# Nanobody edits against a stress-response A/B barrel protein

The starting design is a 113-residue nanobody that sits on a largely helical surface of a stress-response A/B barrel domain-containing protein from Dikarya. All structures and binding effects are computed, not measured.

Target, possibly a single domain of the protein: MSVIHIVLFKYKSSATAEAVQNAVSEMLALKSGCLHPTTQTTYIKALTGGINNSPENLQNGFTHAFVVEFASVEDRDYYVDKDPIHEAFKTNNGPTIEKACVLDYTVGVFE

Starting nanobody: QVQLQESGGGLVQPGGSLRLSCAASGTIANRPGLGWYRQAPGKERELVASINRNGNTYYAESVEGRFTISRDNVKNTLYLQMNSLKPEDTAMYYCRDLYGPSWGQGTQVTVSS

The two are predicted to dock like this:
């Protein structure tokens, strides 16, 4: 069953527009950079993102959202816990990111 | 498709230093991330260091404080400065465009007394 990984970022006010654009491009590139450990092929099914344009003013200061789709809990767990490209991404983008909020769900599961 | 060529490997004593170079056939300035991997005999390849477009860096715990990754976007070259080398650093070293298919052919580093 598909797992959806939602990530919200606020970037530091000290970060330039270029630095933020580079961080966004790197986040989007994870789809092609993250490889399954046994097959050495990509395993992220979809990765999209954008700047908040909701008019409700309920975003709690977050400016960017990304939605990542995995085919399974196992693929999501590997991404979160083991994938060295994801680990490098977190380290490399820490200087640009002020805060993050992450929420994951298995599609159709509410109980 | 960018082509990558490593150089600078060799035999060095424990505690010594080497500087690896990776020459690219095209521009590296706009690539989201570049990195160095290594593979020791009988082991899987591991990401040793990476640098992103903003210049921020990642290092594997085993090399942090001893290795430094850098790049020259004018010369289209990625570097790995390796200091305080240990026998455990003996491996084939590869450079990579982390988010694309391009790998180098590798350069051997051997740390032995």
């Amino acid at each position: 069953m598909s797992v959806i990984h939602i990530v919200l970022f606020k970037y530091k006010s000290s970060a330039t527009a270029e630095a933020v654009q580079n961080a966004v491009s790197e986040m989007l590139a994870l789809k092609s950079g993250c490889l399954h450990p046994t097959t050495q092929t990509t395993y992220i099914k979809a990765l999209t993102g954008g700047i908040n344009n909701s008019p409700e003013n309920l975003q709690n200061g977050f400016t960017h959202a990304f939605v990542v789709e995995f085919a399974s809990v196992e693929d999501r767990d590997y991404y979160v816990d083991k994938d060295p490209i994801h680990e490098a991404f977190k380290t490399n983008n820490g200087p640009t990111i002020e805060k993050a909020c992450v929420l994951d769900y298995t599609v159709g599961v509410f109980e | 498709q960018v082509q990558l060529q490593e150089s600078g490997g060799g035999l060095v004593q424990p505690g010594g230093s080497l500087r690896l170079s990776c020459a690219a056939s095209g521009t590296i300035a706009n690539r989201p991330g570049l990195g160095w991997y290594r593979q020791a005999p009988g082991k899987e390849r591991e990401l040793v260091a990476s640098i992103n477009r903003n210049g921020n860096t990642y290092y594997a715990e085993s090399v942090e404080g001893r290795f430094t990754i850098s790049r020259d976007n004018v010369k289209n070259t990625l570097y790995l400065q390796m200091n305080s080398l240990k026998p455990e650093d003996t491996a084939m070293y590869y450079c990579r465009d982390l988010y694309g298919p391009s790998w180098g052919q590798g350069t051997q580093v051997t740390v032995s007394s």

Numbering is sequential along each chain. The nanobody's CDR2 forms hydrogen bonds with target Ala19, Asn22, Glu26 and Asn92. CDR3 rests against target Ile85 and the stretch from Glu26 to Gly33, while CDR1 meets Glu26 and Ala29. Every edit is made in the nanobody, and each design is compared with its parent, the best design so far.

## Arg96 to Phe

For Arg96 to Phe, predicted binding is higher. This CDR3 arginine only grazes target Gly33, Leu35 and Ile85, and phenylalanine makes no lasting contact. Elsewhere, binder Arg45 gains a hydrogen bond to target Gln40, and binder Tyr99 leaves target Gly33. The benefit may be indirect, or may come from removing a charge near nonpolar residues. The edit is carried forward.

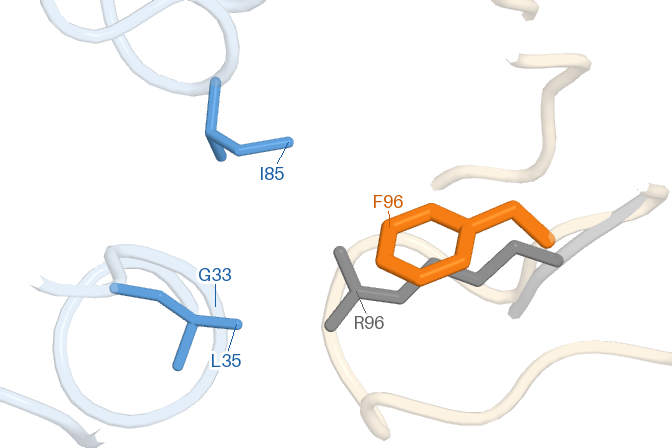
Arg96 to Phe near target Gly33, Leu35 and Ile85, with the old side chain gray, the new one orange and target residues blue. Here and below, any dashes link polar atoms that lie close in one sampled model; the text goes by what most predictions agree on, which may be fewer bonds.

## Tyr99 to Phe

The modelled effect of Tyr99 to Phe is strongly detrimental, with no reliable pose. In CDR3, the tyrosine hydrogen-bonds to target Glu26, lies against Glu26, Ala29, Leu30 and Ile85, and makes a backbone hydrogen bond with Ser32. Phenylalanine lacks only the hydroxyl, which points to the bond with Glu26 as an anchor.

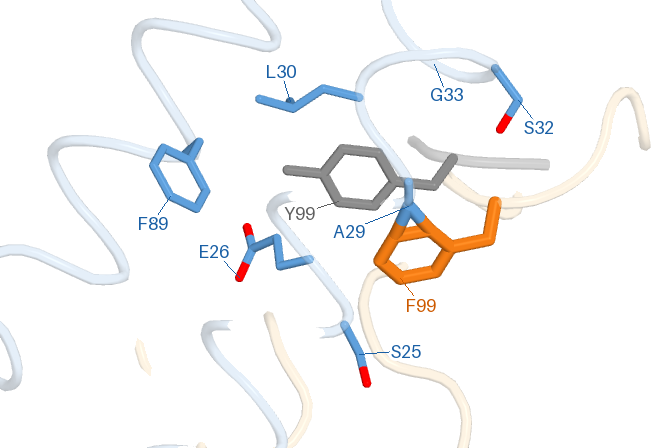
Tyr99 to Phe near target Glu26, Ala29, Leu30 and Ser32.

## Ser50 to Glu

The Ser50 to Glu variant's predicted affinity sinks far below the parent's. The CDR2 serine hydrogen-bonds to target Asn92, whereas the variant cannot be placed with confidence. Glutamate probably brings too much bulk and charge to a spot suited to a small hydroxyl.

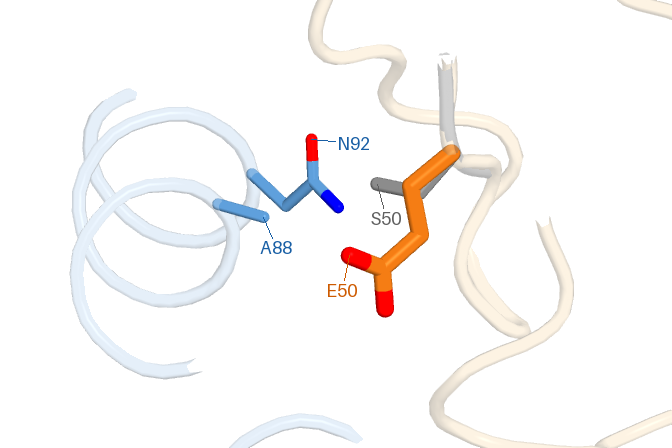
Ser50 to Glu, laid onto the parent's pose, near target Ala88 and Asn92.

## Asn52 to His

For Asn52 to His, computed binding is much lower, and the pose is uncertain. This CDR2 asparagine bridges two target helices, hydrogen-bonding to Glu26 and to the backbone of Asn92, against which it also rests. Histidine can form hydrogen bonds too, but its ring likely misplaces them.

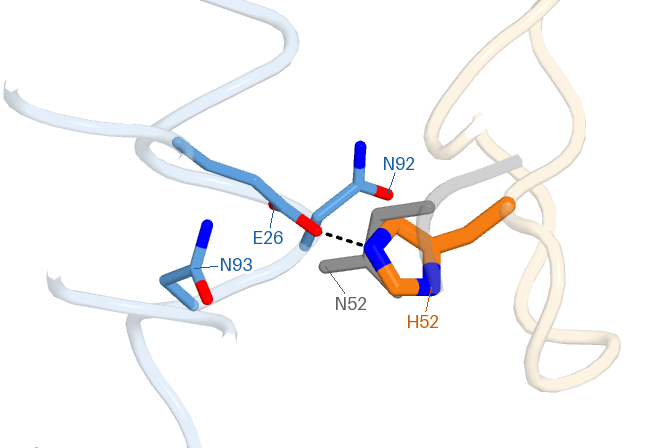
Asn52 to His near target Glu26, Asn92 and Asn93.

## Asn54 to Arg

The predicted effect of Asn54 to Arg is very unfavorable. The CDR2 asparagine fits against target Ala19 and Asn22, hydrogen-bonding to the backbone of the first and to the second. Arginine gives no dependable pose, and may be too long to bond so close to the helix.

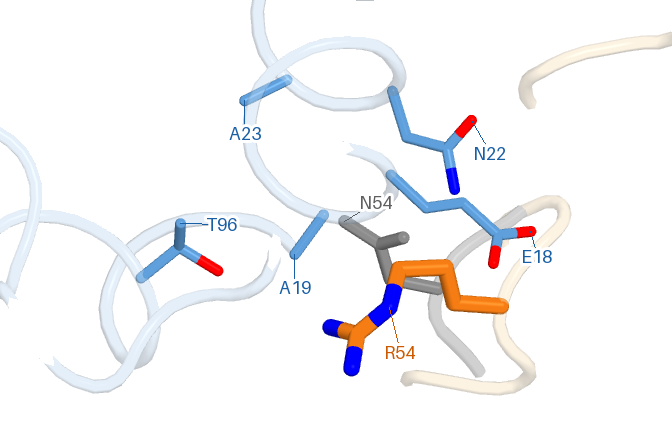
Asn54 to Arg near target Ala19, Asn22 and Ala23.

## Asn52 to Val

The Asn52 to Val variant's expected affinity falls far below the parent's, with no settled pose. Valine is compact, but its nonpolar side chain cannot replace the hydrogen bonds to target Glu26 and Asn92. Avoiding a bulky ring is apparently not enough.

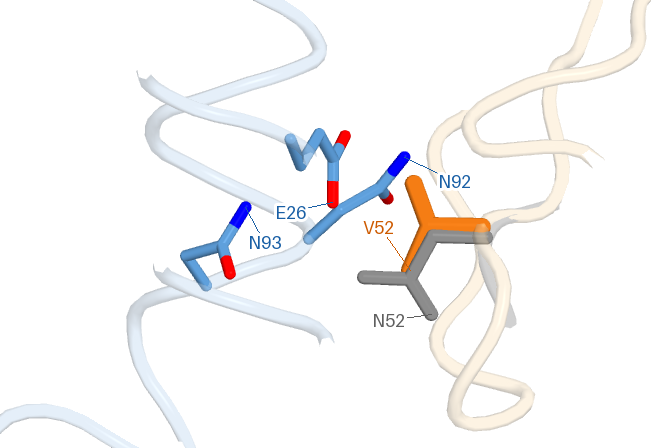
Asn52 to Val, laid onto the parent's pose, near target Glu26 and Asn92.

## Asn56 to Arg

For Asn56 to Arg, modelled binding is far weaker. In CDR2, the asparagine hydrogen-bonds to the backbone of target Asn92 and lies against Asn92 and Pro95. The variant has no convincing placement, perhaps because arginine overshoots a partner that a short amide reaches well.

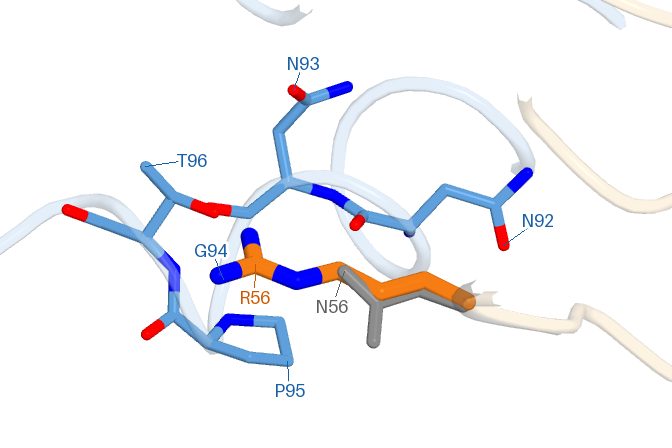
Asn56 to Arg, laid onto the parent's pose, near target Asn92 and Pro95.

## Asn52 to Asp

The computed effect of Asn52 to Asp is severely detrimental, and no credible pose emerges. Aspartate keeps asparagine's shape but cannot donate side-chain hydrogen bonds to target Glu26 or the Asn92 backbone. Its negative charge would also face Glu26, so shape alone seems insufficient.

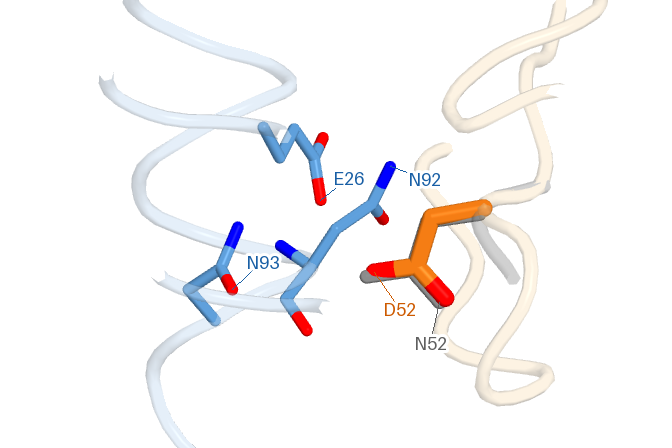
Asn52 to Asp, laid onto the parent's pose, near target Glu26 and Asn92.

## Ser50 to Asp

The Ser50 to Asp variant's predicted affinity drops far below the parent's, and its position on the target is unresolved. Aspartate is shorter than glutamate yet fares similarly. A carboxylate of either length appears a poor substitute for the hydroxyl that bonds to target Asn92.

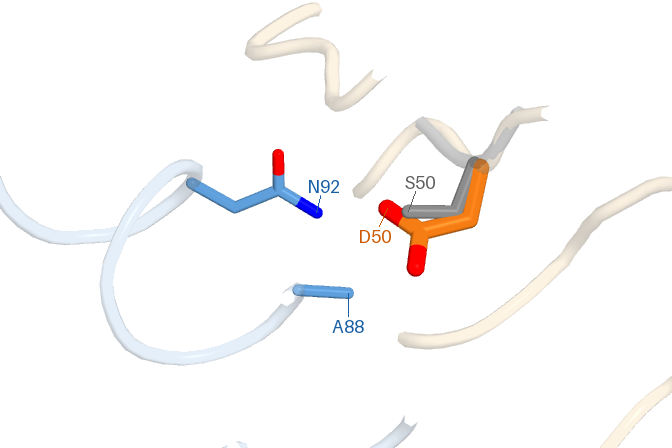
Ser50 to Asp, laid onto the parent's pose, near target Ala88 and Asn92.

## Asn52 to Ala

For Asn52 to Ala, expected binding is much lower, again without a trustworthy pose. Alanine removes the amide while adding neither bulk nor charge. This suggests that losing the bridge between target Glu26 and Asn92 is costly in itself.

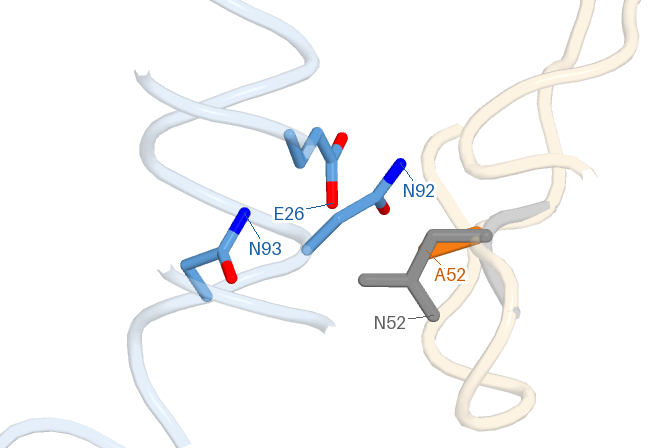
Asn52 to Ala, laid onto the parent's pose, near target Glu26 and Asn92.

## Thr57 to Phe

The modelled effect of Thr57 to Phe is strongly unfavorable. Both side chains at this CDR2 position merely brush target Thr91 and Asn92, so the contacts do not explain the loss. The ring may disturb its binder neighbors, Asn56 and Tyr58.

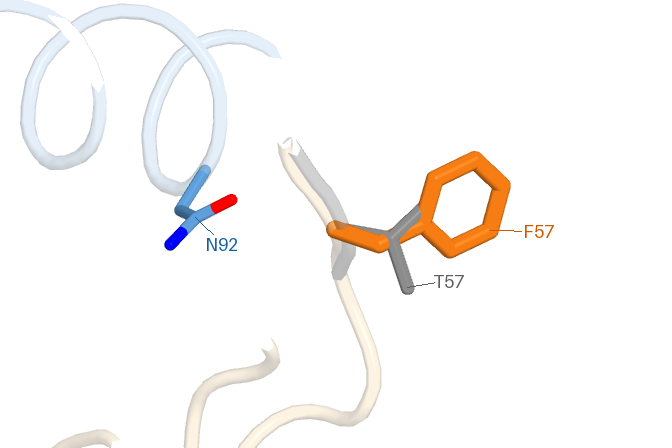
Thr57 to Phe near target Asn92.

## Arg53 to Tyr

The Arg53 to Tyr variant's computed affinity lies far below the parent's. The CDR2 arginine both touches and hydrogen-bonds to target Asn22, while tyrosine keeps only the touch. The rigid ring probably cannot aim its hydroxyl where flexible arginine places a donor.

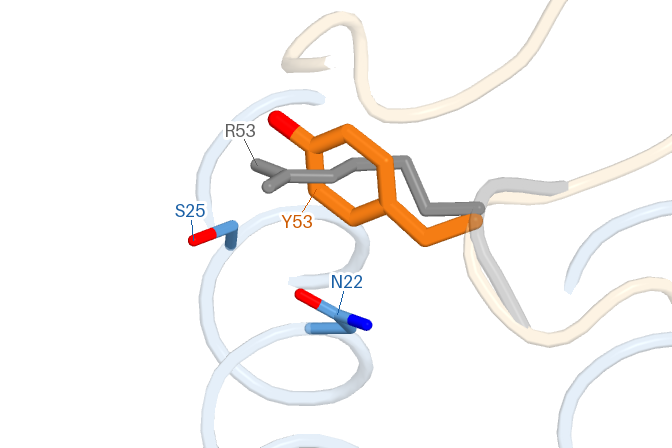
Arg53 to Tyr near target Asn22 and Ser25.

## Asn54 to Met

For Asn54 to Met, predicted binding is lower. Methionine lies against target Glu18, Ala19 and Asn22 but forms neither of asparagine's hydrogen bonds. Binder Arg53 and Tyr99 also lose their bonds to target Asn22 and Glu26, respectively, and binder Asn56 leaves target Pro95.

New packing appears, with binder Pro32 on target Ser25 and binder Leu47 and Phe96 on target Ile85, but it apparently does not compensate. As with arginine, the longer side chain seems unable to stand in for the short amide.

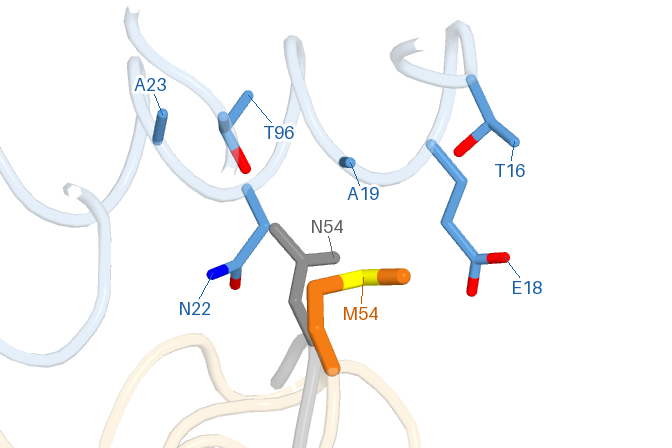
Asn54 to Met near target Glu18, Ala19 and Asn22.

## Leu98 to Ser

The expected effect of Leu98 to Ser is very detrimental, leaving the pose in doubt. This CDR3 leucine makes a hydrophobic contact with target Ile85. Small, polar serine would probably leave that surface poorly covered.

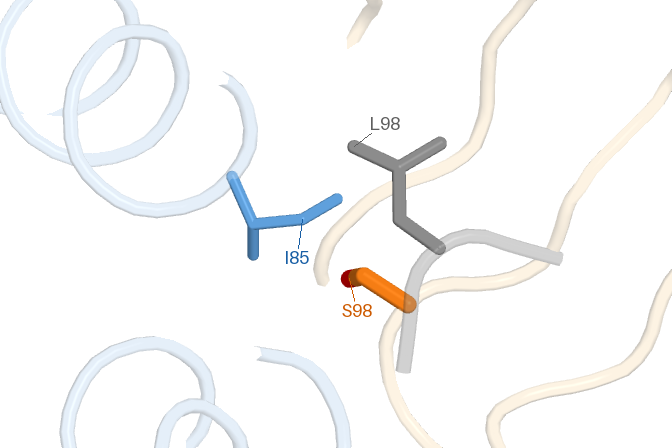
Leu98 to Ser near target Ile85.

## Asn56 to Asp

The Asn56 to Asp variant's modelled affinity sinks far below the parent's, with no reliable placement. Aspartate is the right length but cannot donate a hydrogen bond to the backbone carbonyl of target Asn92. Together with the arginine result, this suggests a preference for a short, neutral donor.

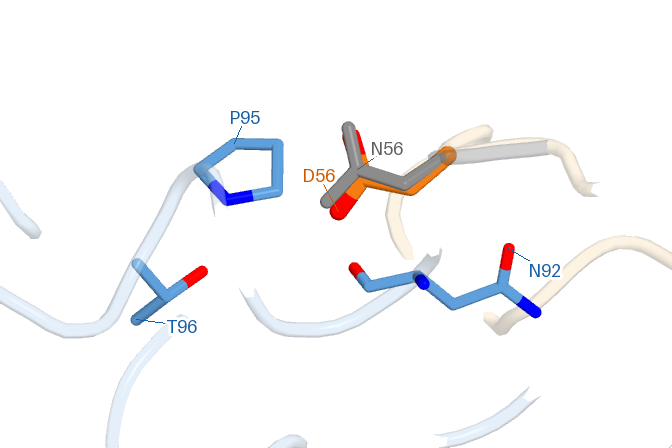
Asn56 to Asp, laid onto the parent's pose, near target Asn92 and Pro95.

## Pro32 to Leu

For Pro32 to Leu, computed binding is higher. In the parent, this CDR1 proline rests on target Glu26, whereas leucine rests on the adjacent Ser25. Its longer nonpolar side chain may fit the helix surface better, or removing proline may relax the loop. The edit joins Phe96 in the new parent.

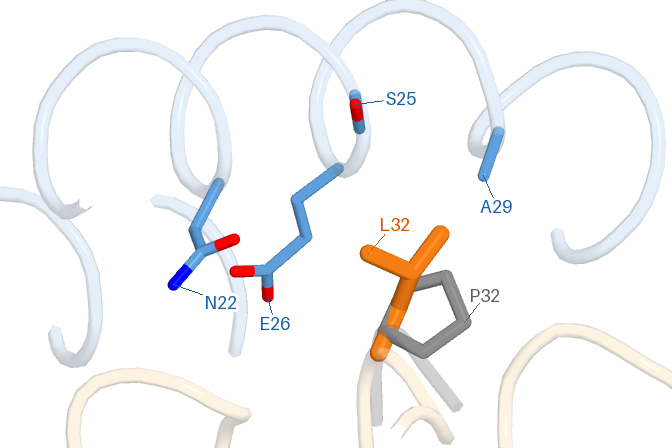
Pro32 to Leu near target Ser25, Glu26 and Ala29.

## Asn52 to Arg

The predicted effect of Asn52 to Arg is strongly detrimental, and no dependable pose is found. Arginine could in principle pair with target Glu26, but it is probably too long to reproduce the bridge to the Asn92 backbone. Like the other replacements here, it lacks asparagine's combination of compact shape and amide donor.

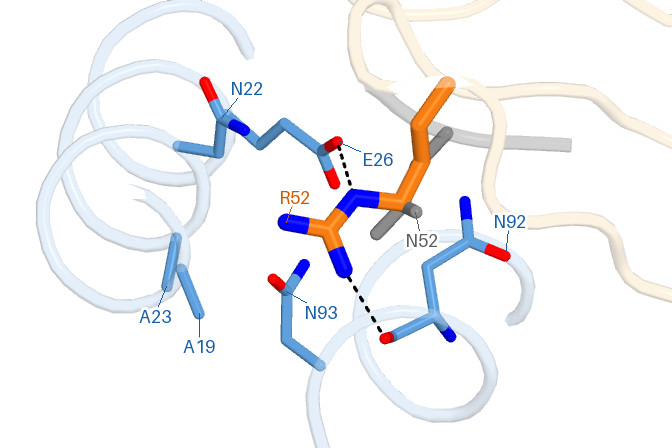
Asn52 to Arg near target Asn22, Glu26 and Asn92.

## Phe96 to Trp

The Phe96 to Trp variant's predicted affinity stays about level with the parent's. Phenylalanine only skims target Ile85 in the parent, and tryptophan has no persistent contact. Either aromatic seems acceptable at this peripheral position, and Phe96 is retained.

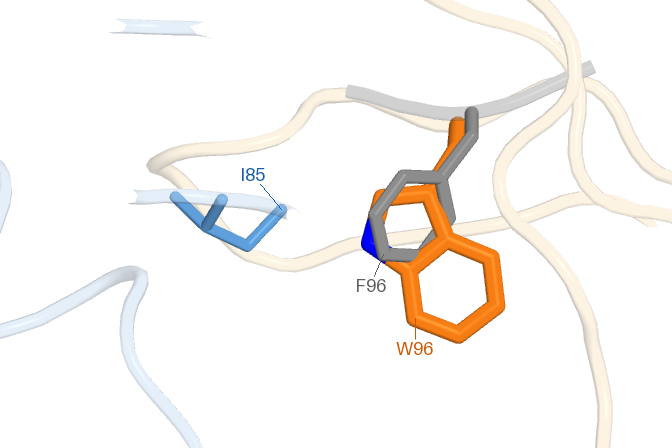
Phe96 to Trp near target Ile85.

## Tyr58 to Leu

For Tyr58 to Leu, modelled binding is much lower. At this CDR2 position, leucine keeps tyrosine's packing on target Glu87, Ala88 and Thr91 and its backbone hydrogen bond with Asn92. Binder Leu32 and Asn52 even gain packing on target Glu26. These contacts do not account for the drop, though a flat ring may cover the helix more fully.

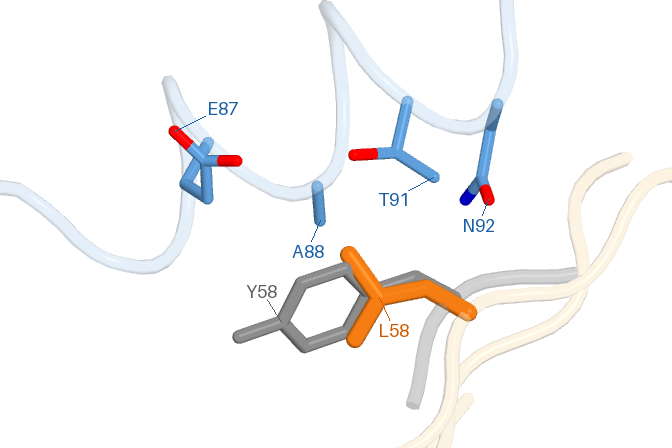
Tyr58 to Leu near target Glu87, Ala88, Thr91 and Asn92.

## The resulting design

The best design carries Arg96 to Phe and Pro32 to Leu. Its predicted binding is far better than that of the starting nanobody, and its interface is modelled with confidence.

Final nanobody: QVQLQESGGGLVQPGGSLRLSCAASGTIANRLGLGWYRQAPGKERELVASINRNGNTYYAESVEGRFTISRDNVKNTLYLQMNSLKPEDTAMYYCFDLYGPSWGQGTQVTVSS

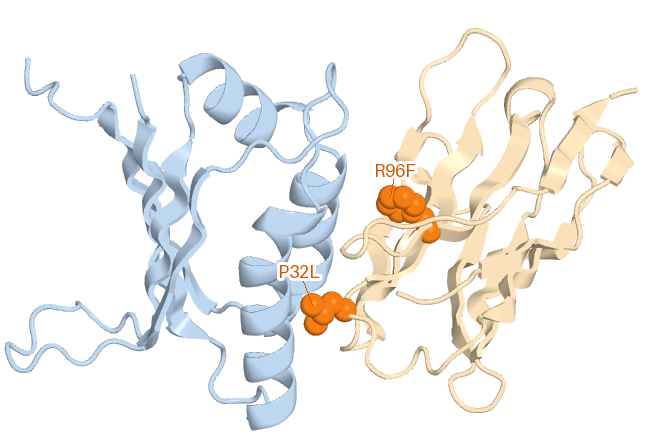
The final complex, with the target pale blue, the nanobody pale orange and the side chains that differ from the start as orange spheres.

## What the target wants from a binder

The predictions favor a closely fitted set of hydrogen bonds from CDR2. Binder Ser50 offers a small hydroxyl to target Asn92, and binder Asn52, Asn54 and Asn56 offer short, neutral amides to target Ala19, Asn22, Glu26 and Asn92. Binder Arg53 adds a flexible donor for target Asn22. Around this network, the predictions favor binder Tyr58 across target Glu87, Ala88 and Thr91, hydrophobic binder Leu98 on target Ile85, and binder Tyr99 with its hydroxyl available to target Glu26.

The computed gains come at the margins, from leucine at binder position 32 and an aromatic in place of arginine at 96. The predictions argue against acidic residues at binder positions 50, 52 and 56, long side chains at 52, 54 and 56, a bulky ring at 57, and edits that trade an existing hydrogen bond for packing alone.